Designing a minibinder against a putative transcriptional regulator

The target, a putative transcriptional regulator or one domain of it: MNNTIREIIKNKNLKTIEVIRKVGVAKSYFYDVMNGASIPSLQIARRISDELEVPLDELFPEETFETRN

The starting binder, 94 residues long: SSQIRRLERLLTRMLARSAASGDPIDAEDDANEIDYQAERFARENGVELPPEEEGDEEEAAAQFPTEEARRAYRRLRRAARRLRRLARRYRRQQ

Structure prediction before any mutation:
Amino acid sequence: MNNTIREIIKNKNLKTIEVIRKVGVAKSYFYDVMNGASIPSLQIARRISDELEVPLDELFPEETFETRN
Amino acid sequence: SSQIRRLERLLTRMLARSAASGDPIDAEDDANEIDYQAERFARENGVELPPEEEGDEEEAAAQFPTEEARRAYRRLRRAARRLRRLARRYRRQQ
Repeated sequence: MNNTIREIIKNKNLKTIEVIRKVGVAKSYFYDVMNGASIPSLQIARRISDELEVPLDELFPEETFETRN
Repeated sequence: SSQIRRLERLLTRMLARSAASGDPIDAEDDANEIDYQAERFARENGVELPPEEEGDEEEAAAQFPTEEARRAYRRLRRAARRLRRLARRYRRQQ
């Protein structure tokens, strides 16, 4: 799945391991998301958006997260 | 295989970026991602890696099913070591 997480982390010169810690997910899960092997839930996607200070539609331009009922 | 070619392209890009940046944070971050890629590659090939990094690289590589996969695994491990050496060098320059 296409996302911009790695590019944003690099452009902002962040440590991926610190982003993972602050988002509060397992390390392997975060790398799976970053590499496009998993699509995160809206809750996790929003946490990543908040931590990176980047809008959700910029992080996941091809994904439309369905709102919960 | 396509997964090996993807990993080789990723490594080439990461090493070039770290060499151009001279940034120890970037180099260490790339080394950590390569560790993840090595772990993922092992899982995809049915290889169990030691829980700590102290495992013999050659013993782990021997578990891979093809020579191509063994070479790819060794290359991932060498790239992570190189990136960490670069990070230490960059830190000394600051």

The site has a basic side, with the target's Arg6, Lys10 and Lys15, and a neighbouring stretch from Lys27 to Asn35. The binder meets it mainly with helix 2. At the start, binder Asp26, Asp29 and Asp30 form salt bridges with target Lys10, Glu33 pairs with target Arg6, and Tyr36 rests on target Tyr31.

All structures and effects here come from computer prediction rather than measurement. Each design alters the template, meaning the best design so far, and changes always refer to binder residues.

1. D23N and D26Q remove two negative charges. Asp23, in a loop, grazes target Asn13, while Asp26 pairs with target Lys10. The variant is predicted to perform far better than the starting design and becomes the template. Asn23 hydrogen-bonds to Asn13, and Gln26 to the backbone of Lys10. With two other aspartates already serving that lysine, neutral hydrogen bonds may be worth more than extra charge.

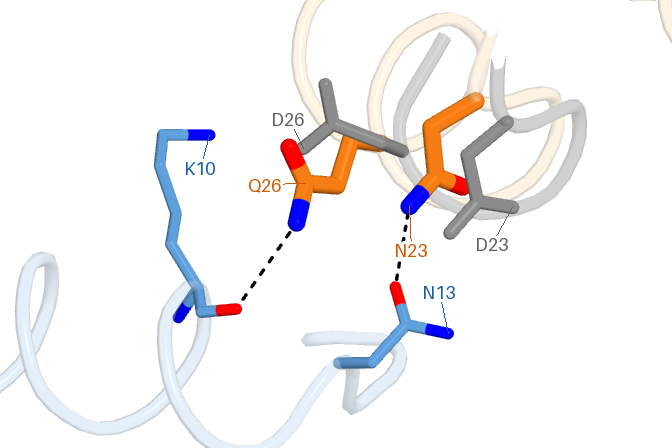
D23N and D26Q beside target Lys10 and Asn13, with old side chains gray, new ones orange and target residues blue. Throughout, dashed lines are the polar contacts of just the one model drawn; the text follows the consensus of the predictions, so the two can differ.

2. Consider Y36K with Q37Y, on helix 2. Tyr36 lies against target Tyr31 and hydrogen-bonds to Asp32; Gln37 hydrogen-bonds to target Asn35. Predicted affinity falls sharply, and the template stays. No reliable binding arrangement emerges. Lysine may be a poor substitute for a flat ring, though the new Tyr37 could also be responsible.

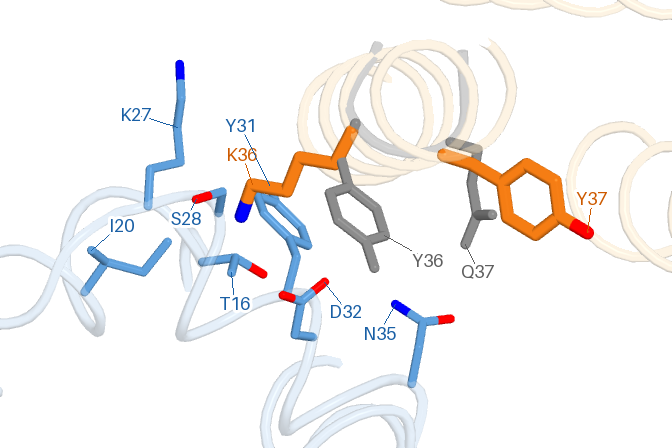
Y36K and Q37Y overlaid on the template's pose, near target Tyr31, Asp32 and Asn35.

3. Y36D replaces the same ring, and R40K alters an arginine that only brushes target Asn35 and Ala37. This variant is expected to perform far worse than the template, and its position on the target is uncertain. Aspartate offers little packing surface and would bring negative charge near target Asp32, plausibly a greater disturbance than exchanging arginine for lysine.

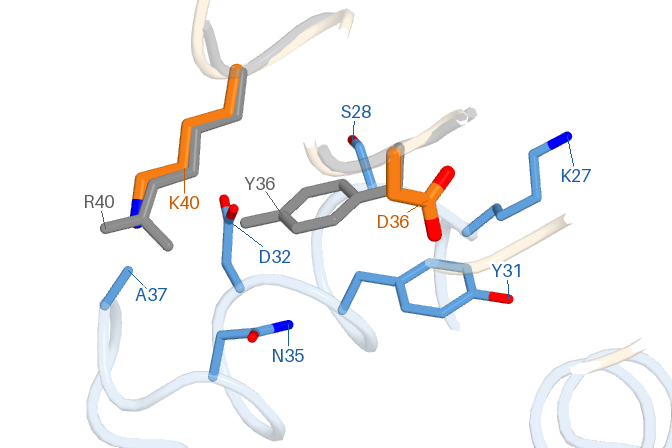
Y36D and R40K overlaid on the template's pose, near target Tyr31, Asp32, Asn35 and Ala37.

4. R6F and M14A change helix 1 residues that have no stable contact with the target. The variant is predicted to perform better, and both changes enter the template. Phe6 packs against target Asn35, while Ala14 makes no lasting contact. Binder Arg40 gains a salt bridge to target Asp32, and Tyr36 trades its hydrogen bond there for packing on Ser28. Binder Gln37 lets go of Asn35, and Ile25 of Lys15. The new ring and salt bridge may explain the gain, but neither change is isolated.

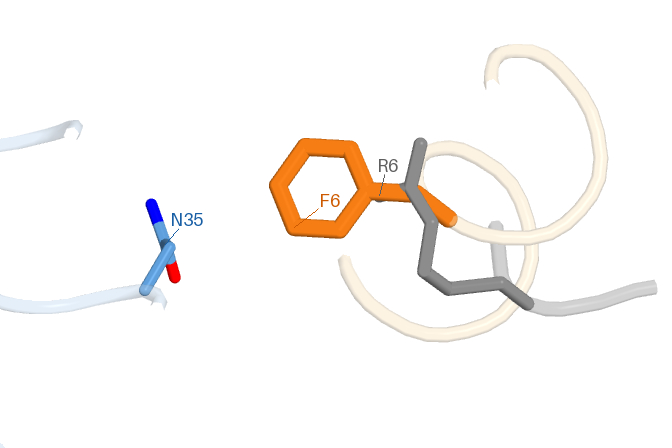
R6F beside target Asn35.

5. Consider Q26E with D29N. Gln26 packs on target Lys10 and bonds to its backbone; Asp29 pairs with its charge, lies against Lys15 and hydrogen-bonds to Thr16. Predicted affinity is lower than the template's. Asn29 keeps the Thr16 bonds but loses the salt bridge, Glu26 hardly reaches Lys10, and binder Asp30 loses its bridge too. Moving the charge seems to loosen the whole arrangement around this lysine.

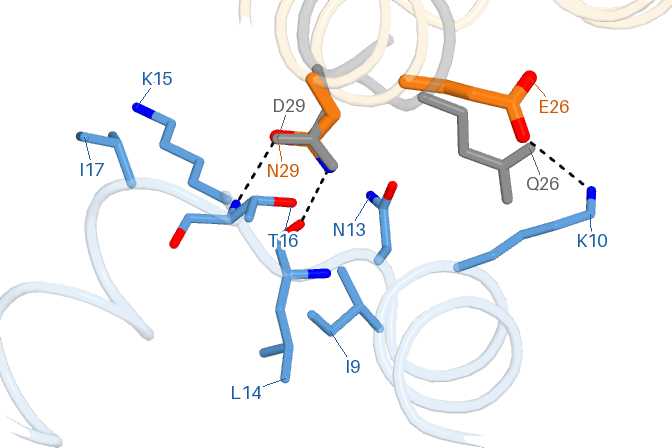
Q26E and D29N near target Lys10, Leu14, Lys15 and Thr16.

6. F6Y adds a hydroxyl to the ring on target Asn35, and I25S shrinks a helix 2 residue resting on target Asn13. The variant is modelled as far worse than the template, with no dependable pose. Serine gives up nonpolar surface and is a weak helix former, which could matter, but the hydroxyl may contribute too.

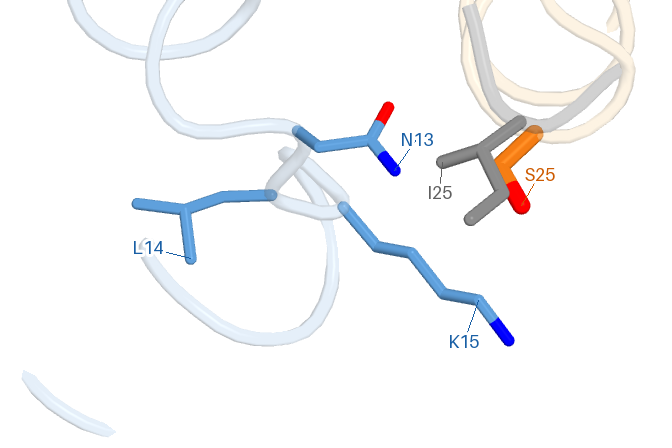
I25S overlaid on the template's pose, near target Asn13, Leu14 and Lys15.

7. F6A removes the ring from target Asn35, while Q26L replaces the amide bonded to the backbone of target Lys10. The variant is predicted to perform far worse. Ala6 has no steady contact, and Leu26 still packs on Lys10 but cannot make the side-chain hydrogen bond. Either loss could account for the decline.

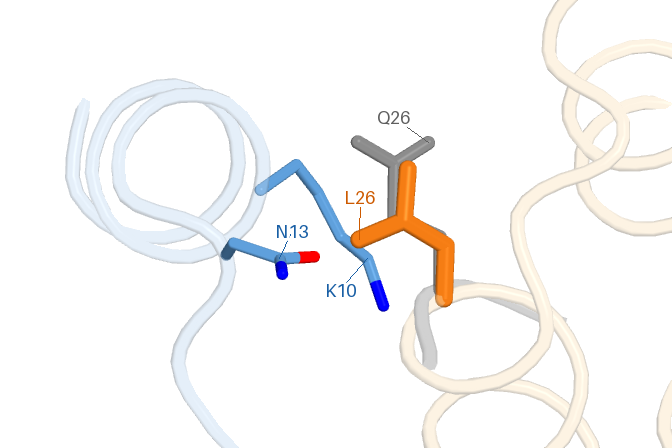
Q26L beside target Lys10 and Asn13.

8. Consider I25M with Y36L. Ile25 touches target Asn13, and Tyr36 now lies against target Lys27, Ser28 and Tyr31. Computed affinity drops far below the template's, and the binder cannot be placed with confidence. Both replacements are hydrophobic, suggesting that shape matters at one or both positions.

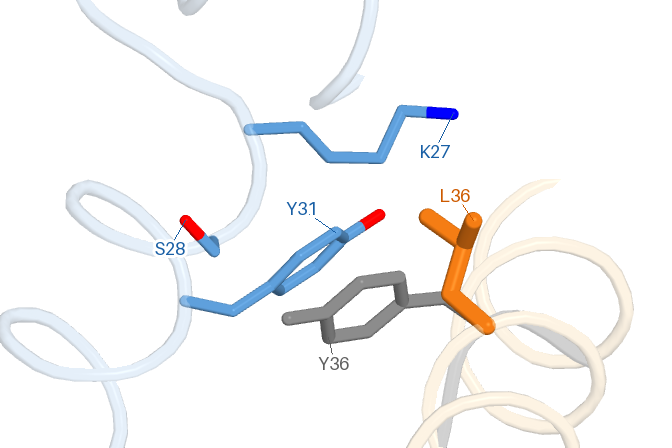
Y36L overlaid on the template's pose, near target Lys27, Ser28 and Tyr31.

9. F6Y returns, now with Q26G, altering the residues on target Asn35 and Lys10 respectively. The variant is expected to perform worse than the template. Tyr6 keeps its packing and adds a hydrogen bond to Asn35; Gly26 bonds to Lys10 through its own backbone but no longer packs there. Lost packing and a more flexible helix may outweigh the added bond. Since tyrosine can fit, I25S becomes the stronger suspect in design 6.

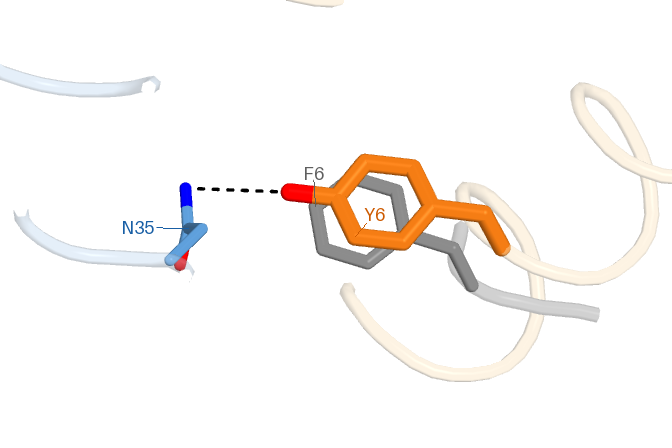
F6Y beside target Asn35.

10. F6R puts arginine back in place of the ring on target Asn35, and N32R enlarges a binder residue that skims target Tyr31. Predicted performance is far worse, and no clear pose is found. Earlier templates accommodate binder Arg6, so reversion alone seems insufficient. Arg32 may be crowded, or repelled by target Lys15.

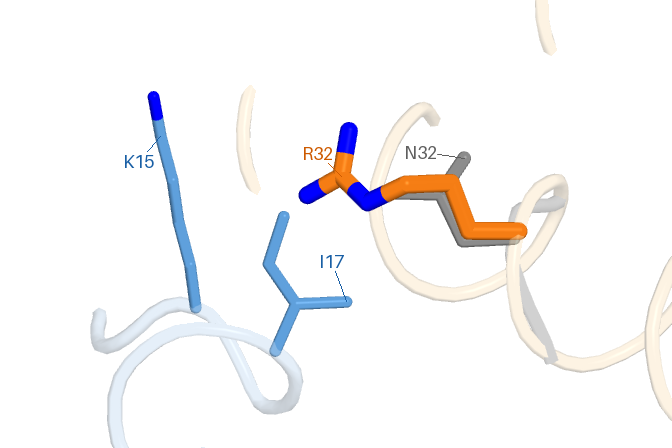
N32R overlaid on the template's pose, near target Lys15 and Ile17.

11. Consider I25M with R40G. Ile25 rests on target Asn13, and Arg40 pairs with target Asp32. Predicted affinity is greatly lowered, leaving the binder's placement unresolved. Glycine cannot form the salt bridge and may weaken helix 2. Methionine also appears in design 8, however, so it may share the blame.

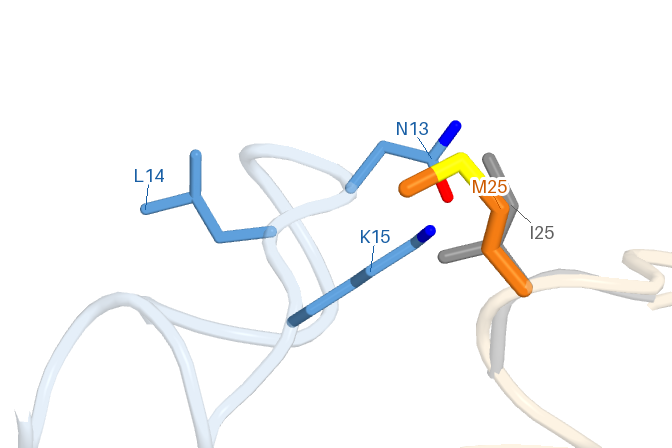
I25M overlaid on the template's pose, near target Asn13, Leu14 and Lys15.

12. L10Q changes a helix 1 leucine in faint contact with target Arg6 and Asn35, while D30N neutralizes a partner of target Lys10. The variant is modelled as far worse than the template. Asn30 makes a hydrogen bond in place of the salt bridge, Gln10 only grazes target Arg6, and binder Phe6 leaves Asn35. The lost charge probably matters, and leucine may also help position helix 1.

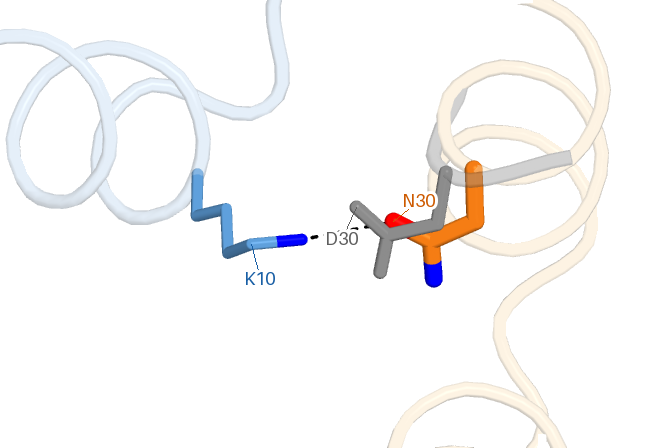
D30N beside target Lys10.

13. D29E lengthens the acid that engages target Lys10, Lys15 and Thr16, and Y36K replaces the ring on target Tyr31. The variant is predicted to perform far worse and has no trustworthy pose. Glutamate may overreach the Thr16 hydrogen bonds, but Y36K also accompanies the decline in design 2, so glutamate's own effect is unclear.

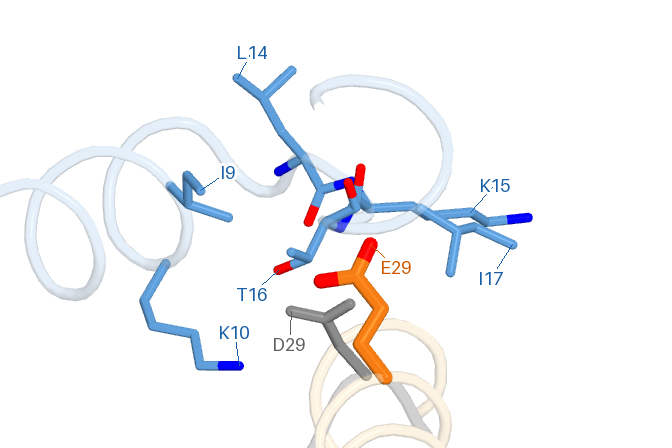
D29E overlaid on the template's pose, near target Lys10, Lys15 and Thr16.

14. Consider D30N with E33P. Asp30 pairs with target Lys10; Glu33 pairs with target Arg6, packs on Tyr31 and hydrogen-bonds to Asn35. Expected affinity falls steeply, and the modelled complex is unreliable. Both acids are gone, and proline, lacking a backbone NH, likely distorts the main binding helix.

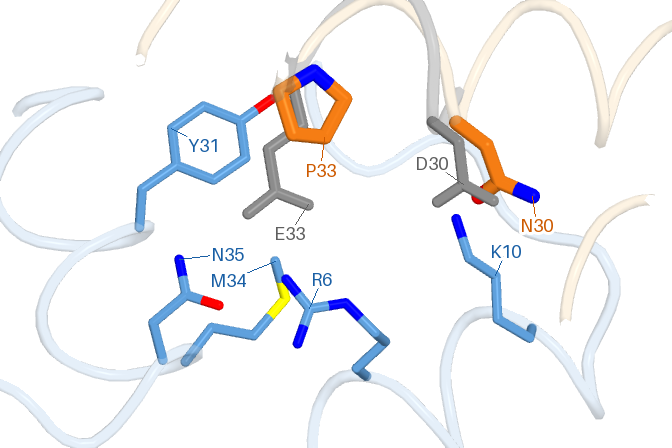
D30N and E33P overlaid on the template's pose, near target Arg6, Lys10, Tyr31 and Asn35.

15. Q26A trims the side chain on target Lys10, and R40N replaces the partner of target Asp32. Predicted performance is far below the template's, without a settled pose. Alanine suits helices, so missing polar contacts at either end of the interface are a plausible cause.

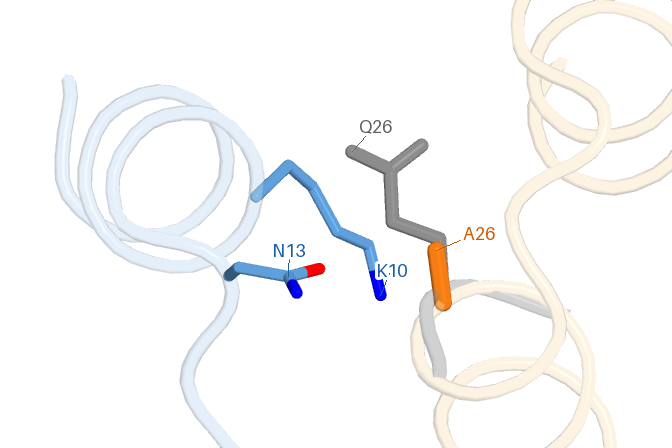
Q26A overlaid on the template's pose, near target Lys10 and Asn13.

16. R17Q neutralizes a helix 1 arginine that packs on target Lys10, close to the like charges of that lysine and target Arg6. E33D shortens the acid touching target Arg6, Tyr31 and Asn35. The variant is predicted to perform far worse. Gln17 scarcely touches Lys10, Asp33 retains only the Arg6 salt bridge, and binder Asp29 loses its bridge to Lys10. Reach and packing seem to count for more than relieving repulsion.

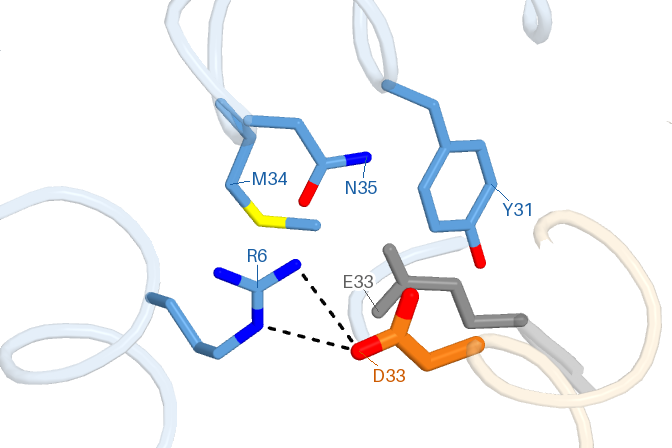
E33D near target Arg6, Tyr31, Met34 and Asn35.

The best overall is design 4, carrying R6F, M14A, D23N and D26Q. It has a confidently modelled interface and is predicted to bind far better than the start.

Its sequence: SSQIRFLERLLTRALARSAASGNPIQAEDDANEIDYQAERFARENGVELPPEEEGDEEEAAAQFPTEEARRAYRRLRRAARRLRRLARRYRRQQ

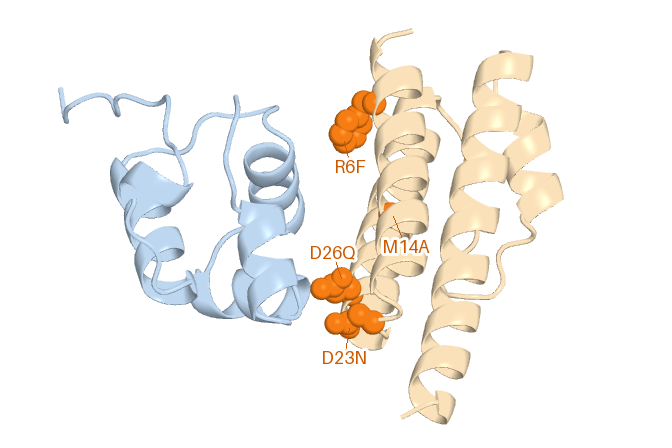
The final complex, with the target pale blue, the binder pale orange and side chains that differ from the start as orange spheres.

Because every design pairs two changes, preferences at single positions remain inferences. On the target's basic side, the predictions favor aspartates at binder positions 29 and 30 for Lys10, with Asp29 also bonding to Thr16. They favor a glutamate at 33, long enough to span target Arg6, Tyr31 and Asn35. Neutral amides at 23 and 26 suit target Asn13 and the Lys10 backbone, with binder Ile25 and Arg17 packing alongside.

Across the rest of the site, they favor tyrosine at binder position 36 against target Lys27, Ser28 and Tyr31, phenylalanine at 6 against Asn35, and arginine at 40 opposite Asp32. They disfavor designs that replace the ring at 36, neutralize or resize the acids at 29, 30 and 33, add a large cation at 32, or put glycine or proline into helix 2.